User: The target is a bacterial single-stranded DNA-binding protein: MNNVVLKGRLTKDVELRYTQASEPKAYCMFGLAVNRMKQGECDFINCKAWGKTAEFIGQYFKKGQEILLQGRIEVSTQDTDGVKKTFTNVVAERVEFCGSKGDNQASNTDGSAGFTPTNFDEDDDLPF
The starting binder is this 92-residue miniprotein: GEEEERFERLFDEFQPLYFDLMANLEDDDFEAYAEENAAMLRRLAEIRREALAIYRKIRNRPDVDSEDLQMDVNFVQSNYAQAEQEYAARRQ

In silico complex, binder last:
Amino acid sequence: MNNVVLKGRLTKDVELRYTQASEPKAYCMFGLAVNRMKQGECDFINCKAWGKTAEFIGQYFKKGQEILLQGRIEVSTQDTDGVKKTFTNVVAERVEFCGSKGDNQASNTDGSAGFTPTNFDEDDDLPF
Amino acid sequence: GEEEERFERLFDEFQPLYFDLMANLEDDDFEAYAEENAAMLRRLAEIRREALAIYRKIRNRPDVDSEDLQMDVNFVQSNYAQAEQEYAARRQ
């Protein structure tokens, strides 16, 4: 099992892009600023998303906006000149509005356990 | 500055190359892309080296948001490392 839940603020506007394949997949990269317990300190976490999750993030979230996400940790290791460095990224799998007026509590009952699935087929309806 | 603009161009080039390569490696017919995938990985490696060199050159300048720059260079390094691992795993 590999599961992480993060609440943080987007560090930049999200650029939604698509792969060049015959059936293109949406993707985006974004950074999260996650507050530590000590006031004024943040952890900065690199994230990425694919598919409908990427489309939802790109459509509904902007720089500075708080997001609640569930995803997995992706670990990679690079060996340069005999020195190993380990890196982590978060792959966002589900996202939810956080601190939005009227959405976090009122519209979250339709099968979402506080997270928005990547499937948003109801088009332009608020996911929560 | 010129270095910041260069870094942004490299970062913008990295993203589509990385994601296209990862999509190709997930394809059951990934061998059909062998030459293309090798070229993509080589270019990702070049971008990683140059981006890191620029980061080291400018990270201490007072007009640079060093934390933002560090996040971007870490993204490049981590995803290159992941791409290299996946590429090697699929060849075996």
């Amino acid at each position: 099992m590999n599961n992480v839940v993060l609440k943080g603020r987007l560090t930049k506007d999200v650029e939604l892009r698509y792969t060049q394949a015959s059936e293109p997949k949406a993707y985006c990269m974004f950074g999260l600023a996650v507050n530590r317990m000590k006031q004024g300190e943040c952890d900065f976490i690199n994230c990425k998303a694919w598919g409908k999750t990427a489309e939802f993030i790109g459509q509904y979230f902007k720089k500075g906006q708080e997001i609640l996400l569930q995803g997995r940790i992706e670990v990679s290791t690079q060996d340069t000149d005999g020195v190993k460095k380990t890196f982590t990224n978060v792959v966002a799998e589900r996202v939810e509005f956080c601190g939005s007026k009227g959405d976090n509590q009122a519209s979250n009952t339709d099968g979402s356990a506080g997270f928005t699935p990547t499937n948003f087929d109801e088009d332009d309806d608020l996911p929560f | 500055g010129e270095e910041e603009e260069r870094f942004e161009r490299l970062f913008d080039e990295f993203q589509p190359l990385y994601f296209d390569l990862m999509a190709n490696l997930e394809d059951d017919d990934f061998e059909a892309y062998a030459e293309e995938n090798a070229a993509m990985l080589r270019r990702l490696a070049e971008i990683r080296r140059e981006a890191l060199a620029i980061y080291r050159k400018i990270r201490n300048r007072p007009d640079v948001d060093s934390e933002d720059l560090q996040m971007d260079v870490n993204f490049v390094q981590s995803n290159y490392a992941q791409a290299e691992q996946e590429y090697a795993a699929r060849r075996q």
How does it sit?

Reply: Its first and third helices lie against the target's strands. On helix 1, Phe19 meets the target's Tyr27, Met29, Lys48 and Trp50. On helix 3, Met71 rests against the target's Phe44, and Asn79 hydrogen-bonds to its Lys48 and Asn89. All structures and binding effects here are model predictions, not measurements.

User: What if binder Met71 goes to Gln and Gln77 to Tyr? Met71 touches the target's Thr11, Gly31, Phe44 and Asn46; Gln77 touches its Phe87.

Reply: The calculation disfavors the pair. Gln71 hydrogen-bonds to Thr11 and keeps Phe44 but loses Gly31 and Asn46, while Tyr77 stays against Phe87. A polar residue may suit position 71 poorly, though either replacement could be responsible.

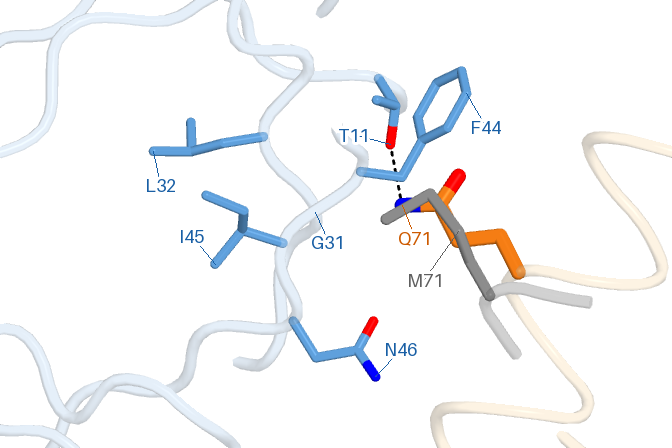
Met71 to Gln near target Thr11, Phe44 and Asn46, with the old side chain gray, the new orange and target residues blue. The close-ups each come from a single predicted structure, whose polar contacts are dashed; the description keeps to bonds found in a majority of the models.

User: And Gln82 to His? The glutamine lies against the target's Glu74.

Reply: This one is favored and becomes the parent sequence. His82 keeps that contact and adds hydrogen bonds to Glu74 and, through backbone, to the target's Ser76. The ring plausibly fits this polar edge better.

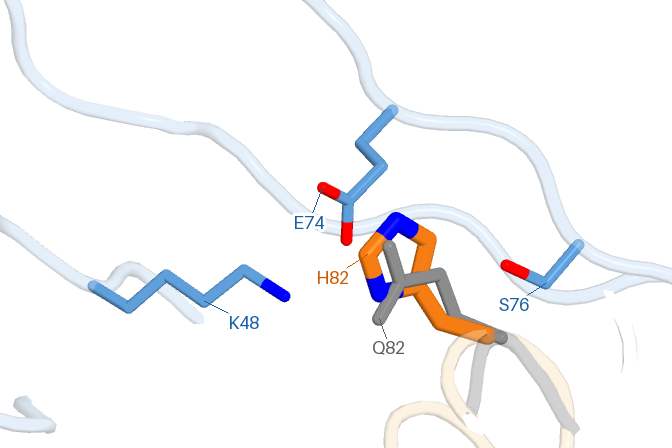
Gln82 to His beside target Lys48, Glu74 and Ser76.

User: Binder Asp20 touches the target's Gln20 and hydrogen-bonds to its backbone. How does Asp20 to Tyr fare?

Reply: It is disfavored. Tyrosine rests on the target's Ala21 instead, probably a poor trade for a short side chain that accepts a hydrogen bond from the loop.

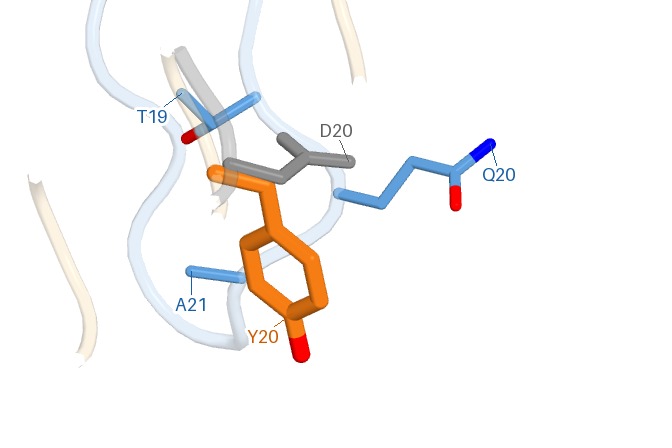
Asp20 to Tyr by target Thr19, Gln20 and Ala21.

User: What about Glu84 to Lys, where the glutamate only grazes the target's Gln78?

Reply: The calculation is indifferent, so Glu84 stays. Lysine finds no lasting partner, suggesting that charge matters little here.

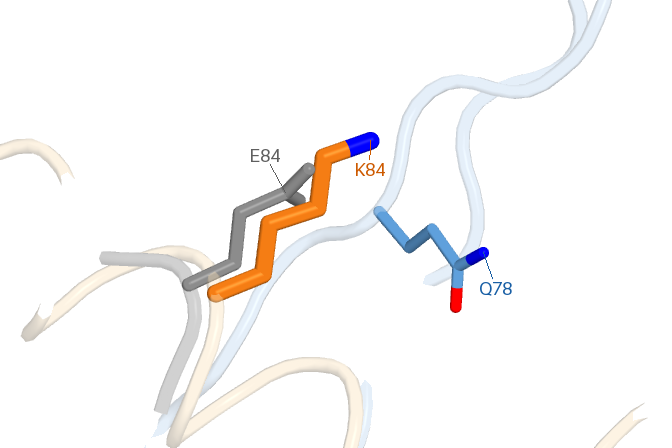
Glu84 to Lys near target Gln78.

User: Suppose Glu4 goes to Leu and Phe75 to Gly. Glu4 has no stable target contact; Phe75 lies against the target's Met29 and Asn46.

Reply: That is strongly disfavored, and no reliable bound arrangement emerges. Removing the ring could leave a gap, but the two effects cannot be separated.

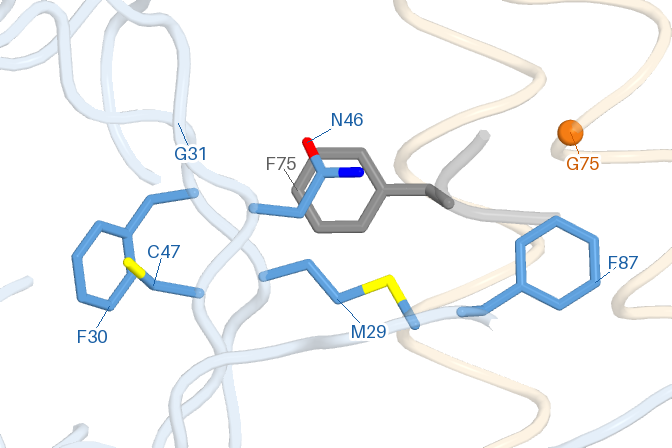
Phe75 to Gly, overlaid on the parent sequence's pose, near target Met29 and Asn46.

User: How about Met71 to Leu with Ser78 to Gly? Met71 touches the target's Thr11, Gly31 and Phe44; Ser78 touches its Phe87 and hydrogen-bonds to its Asn89.

Reply: The pair is favored, and both enter the parent sequence. Leu71 nestles against the target's Phe44, Ile45 and Asn46, with a backbone hydrogen bond to Asn46; Gly78 makes one to its Ser76. A compact hydrophobe and a missing side chain may together let helix 3 settle better.

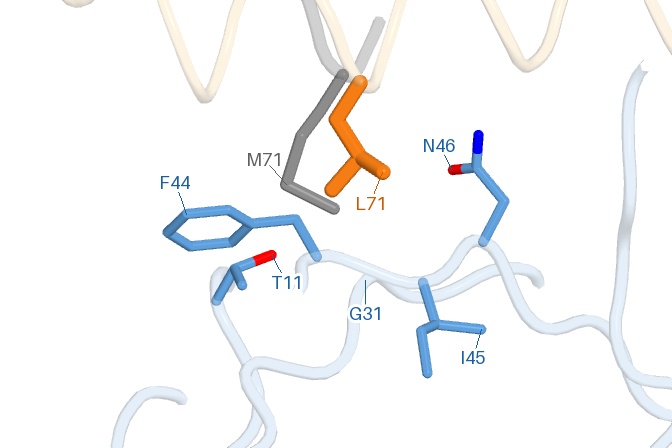
Met71 to Leu among target Phe44, Ile45 and Asn46.

User: Binder Phe19 now contacts the target's Tyr27, Lys48 and Trp50. What does Phe19 to Met do?

Reply: The calculation disfavors it heavily. Methionine reaches the target's Tyr27, Met29 and Trp50 but loses Lys48. A flexible chain likely cannot substitute for a flat ring among these aromatics.

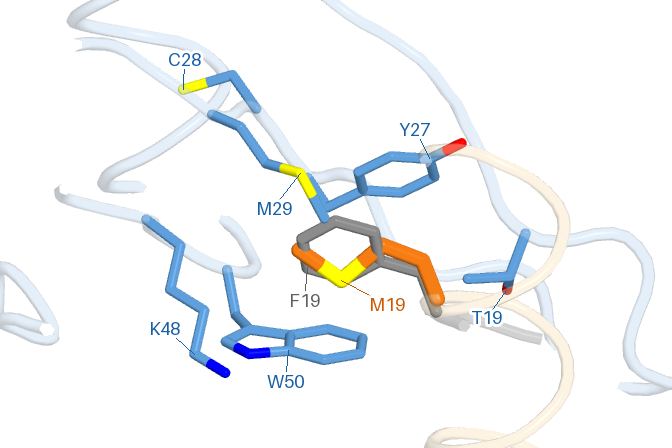
Phe19 to Met amid target Tyr27, Met29, Lys48 and Trp50.

User: Consider Gln15 to Met, Arg48 to Tyr, Glu67 to Leu and Gln77 to Asn. On the target, these touch Arg17 and Met29, Gln78 and Thr80, Phe44, and Phe87, respectively.

Reply: The set is strongly disfavored. Each position keeps its partners, and Met15 adds the target's Tyr27. Binder Asp12 loses its salt bridge to target Arg17, but the contacts don't explain so large a drop.

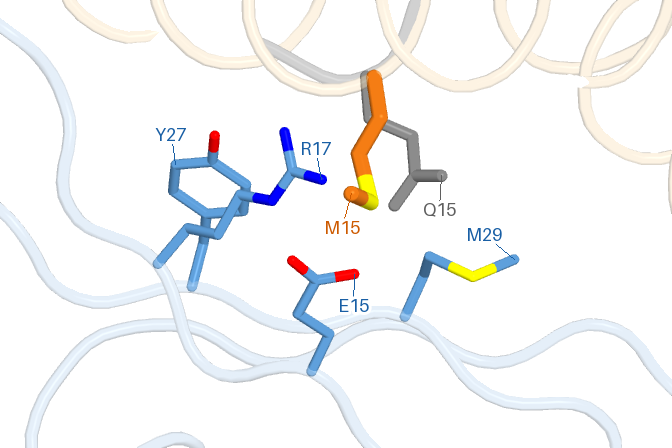
Gln15 to Met near target Arg17, Tyr27 and Met29.

User: And Phe19 to Leu with Asp20 to Ala? Phe19 meets the target's Tyr27, Lys48 and Trp50, and Asp20 holds its Gln20.

Reply: Strongly disfavored, with no dependable placement of the binder. Both the ring and the hydrogen-bonding side chain disappear, and both losses probably contribute.

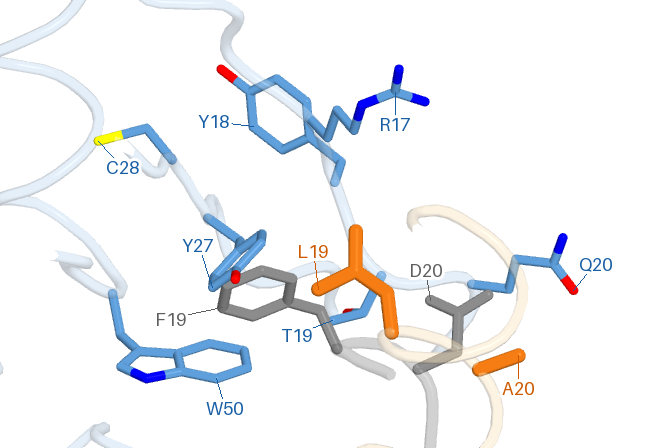
Phe19 to Leu and Asp20 to Ala near target Gln20, Tyr27 and Trp50.

User: Take Phe19 to Met, Glu67 to Lys, Leu71 to Phe and Phe75 to His. Phe19 sits by the target's aromatics, Glu67 and Leu71 on its Phe44, and Phe75 on its Met29 and Asn46.

Reply: The calculation strongly disfavors this variant and cannot place it with confidence. Met19 is costly alone, so little follows about the others.

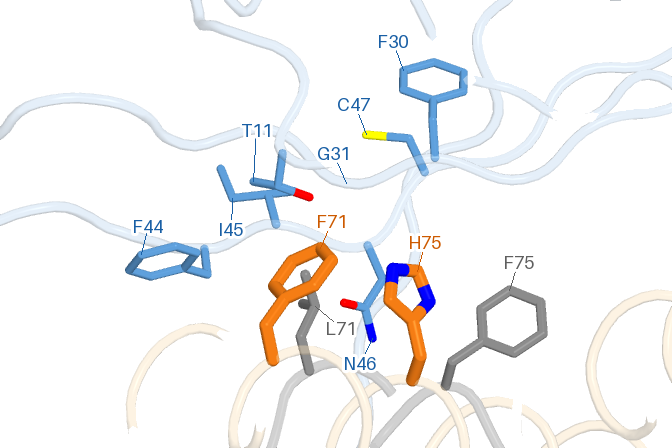
Leu71 to Phe and Phe75 to His near target Gly31, Phe44 and Asn46.

User: What about Asp27 to Glu, in a binder loop with no lasting target contact?

Reply: It is neither favored nor disfavored, and Asp27 stays. Glutamate keeps the charge and likewise finds no partner.

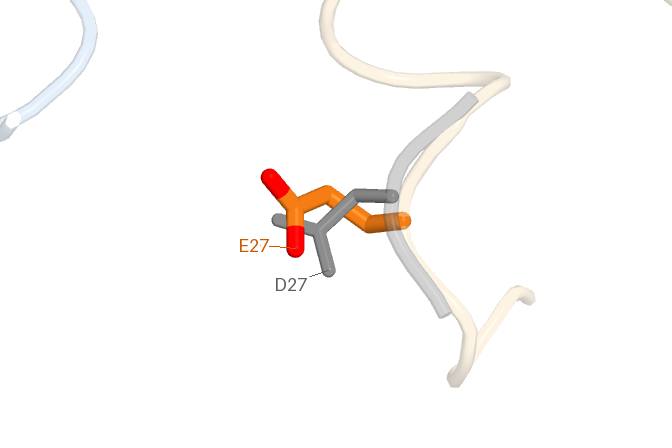
Asp27 to Glu, with no target residue close enough to draw.

User: Binder Arg48, on helix 2, touches the target's Gln78 and hydrogen-bonds to its Thr80. And Arg48 to Lys?

Reply: The prediction hardly moves, so arginine remains. Lysine only brushes Gln78, which suggests those contacts are dispensable.

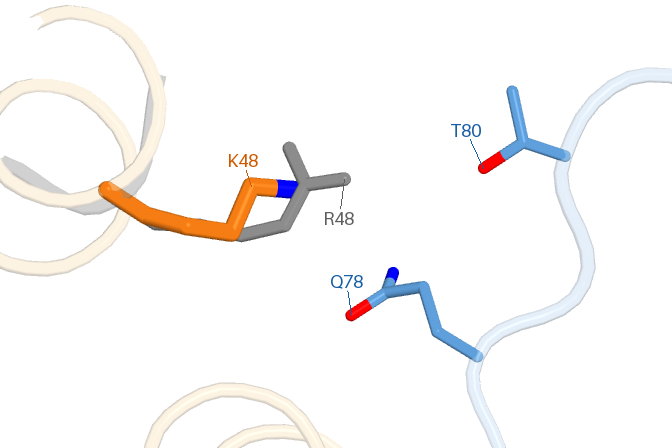
Arg48 to Lys by target Gln78 and Thr80.

User: His82 touches and hydrogen-bonds to the target's Glu74. How does His82 to Tyr compare?

Reply: They come out about even, and histidine stays. Tyrosine lies against the target's Glu74 and Ser76 without that bond, so the ring's packing may matter more.

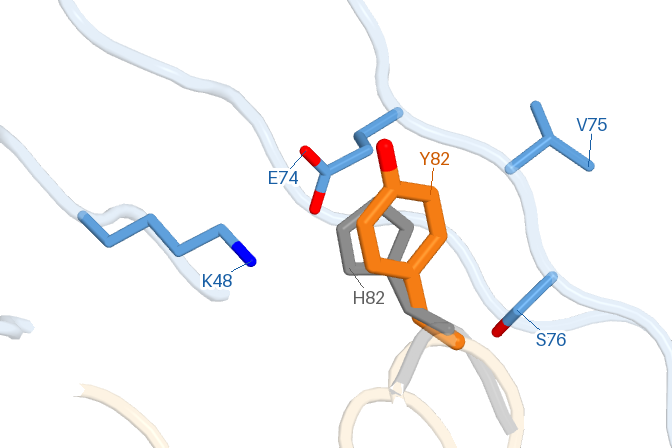
His82 to Tyr beside target Glu74 and Ser76.

User: What of Arg48 to Pro, at that same contact with the target's Gln78 and Thr80?

Reply: Proline is disfavored and makes no stable target contact. Since lysine gives up most of that contact harmlessly, the likelier cause is proline disturbing helix 2.

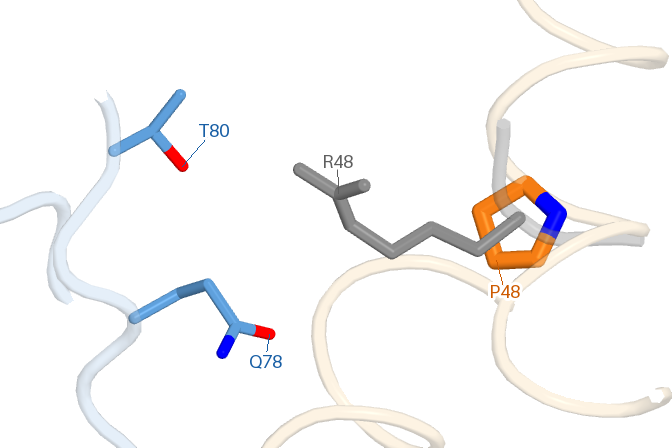
Arg48 to Pro near target Gln78 and Thr80.

User: Now take Phe11 to Tyr, Gln15 to Val, Asp68 to Leu and Phe75 to Gly. Phe11, Gln15 and Phe75 all touch the target's Met29. Gln15 also meets its Arg17, Phe75 its Asn46, and Asp68 salt-bridges its Lys12.

Reply: The calculation favors the set, and all four join the parent sequence. Val15 contacts the target's Tyr27 and Met29, and Leu68 its Thr11 and Phe44, while Tyr11 and Gly75 make only glancing contact. Binder Tyr18 and Phe19 now reach Met29 too. This hydrophobic repacking may explain why Gly75 is tolerated here, though no single replacement can be credited.

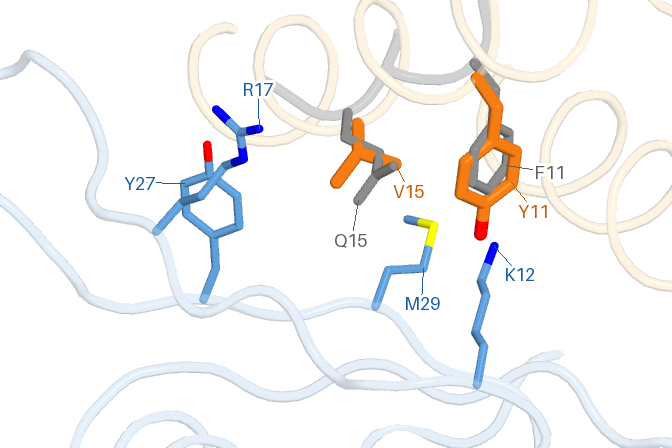
Gln15 to Val and Phe11 to Tyr near target Lys12, Arg17, Tyr27 and Met29.

User: In this background His82 still hydrogen-bonds to the target's Glu74. What does His82 to Tyr do here?

Reply: Again the calculation has no preference, and histidine stays. Tyrosine rests on Glu74 without the bond, so either ring seems adequate.

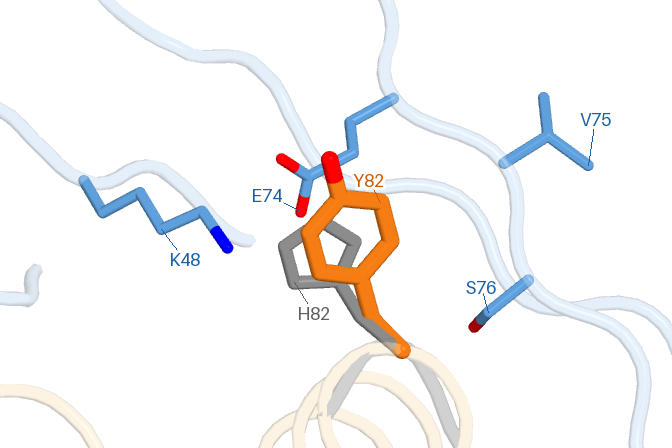
His82 to Tyr near target Lys48, Glu74 and Ser76.

User: And Leu71 to Phe alone? Leucine sits against the target's Phe44, Ile45 and Asn46.

Reply: It is disfavored by a wide margin. Phenylalanine keeps those partners and adds the target's Gly31, while binder Leu68 loses target Thr11. The ring is probably too bulky, so extra contact need not mean better fit.

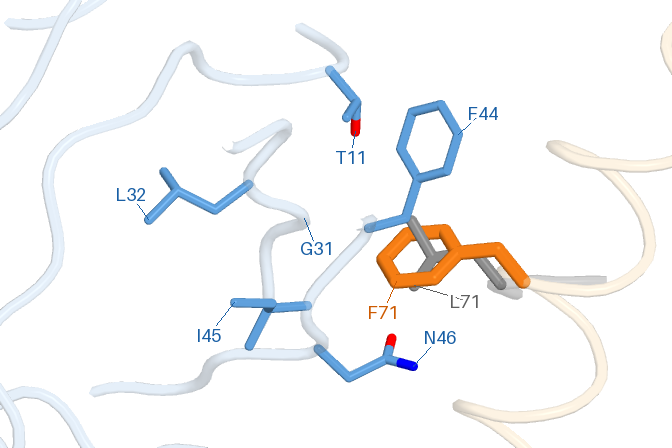
Leu71 to Phe against target Gly31, Phe44, Ile45 and Asn46.

User: What about Pro16 to Ile, Asp20 to Asn, Asp72 to Asn and Asn79 to Asp? On the target, Pro16 grazes Tyr27, Asp20 holds Gln20, Asp72 salt-bridges Lys12, and Asn79 touches Met29 and hydrogen-bonds to Lys48 and Asn89.

Reply: The combination is disfavored. Ile16 reaches the target's Arg17 and Asn20 keeps its hydrogen bond, but Asn72 loses Lys12. Asp79 salt-bridges Lys48 yet sits near the target's negative Glu74, which loses its hydrogen bond to binder His82. Repulsion and the lost salt bridge may both contribute.

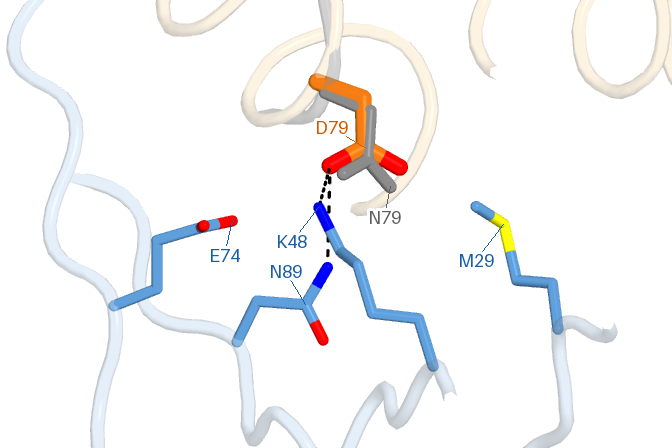
Asn79 to Asp among target Met29, Lys48, Glu74 and Asn89.

User: Which design comes out best?

Reply: The parent sequence with Tyr11, Val15, Leu68, Leu71, Gly75, Gly78 and His82 is strongly favored over the start, with a confidently predicted interface: GEEEERFERLYDEFVPLYFDLMANLEDDDFEAYAEENAAMLRRLAEIRREALAIYRKIRNRPDVDSELLQLDVNGVQGNYAHAEQEYAARRQ

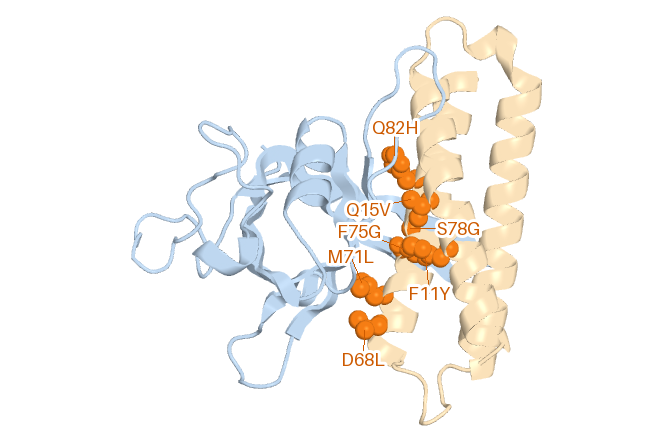
The final complex, with the target pale blue, the binder pale orange and side chains that differ from the start as orange spheres.

User: So what does this target want from a binder?

Reply: The predictions favor two hydrophobic anchors: phenylalanine at binder position 19 against the target's Tyr27, Met29, Lys48 and Trp50, and leucine at 71 against its Phe44, Ile45 and Asn46. Val15 and Leu68 extend these patches, though they, like Tyr11, Gly75 and Gly78, are favored only in combination.

Around the anchors, the predictions favor aspartate at 20 for the target's Gln20 backbone and histidine or tyrosine at 82 beside its Glu74. More tentatively, they support keeping binder Asp72 by target Lys12 and a neutral Asn79 by target Lys48 and Asn89. Binder positions 27 and 84 appear tolerant. The replacements to avoid, by these predictions, are methionine at 19, tyrosine at 20, proline at 48 and phenylalanine at 71.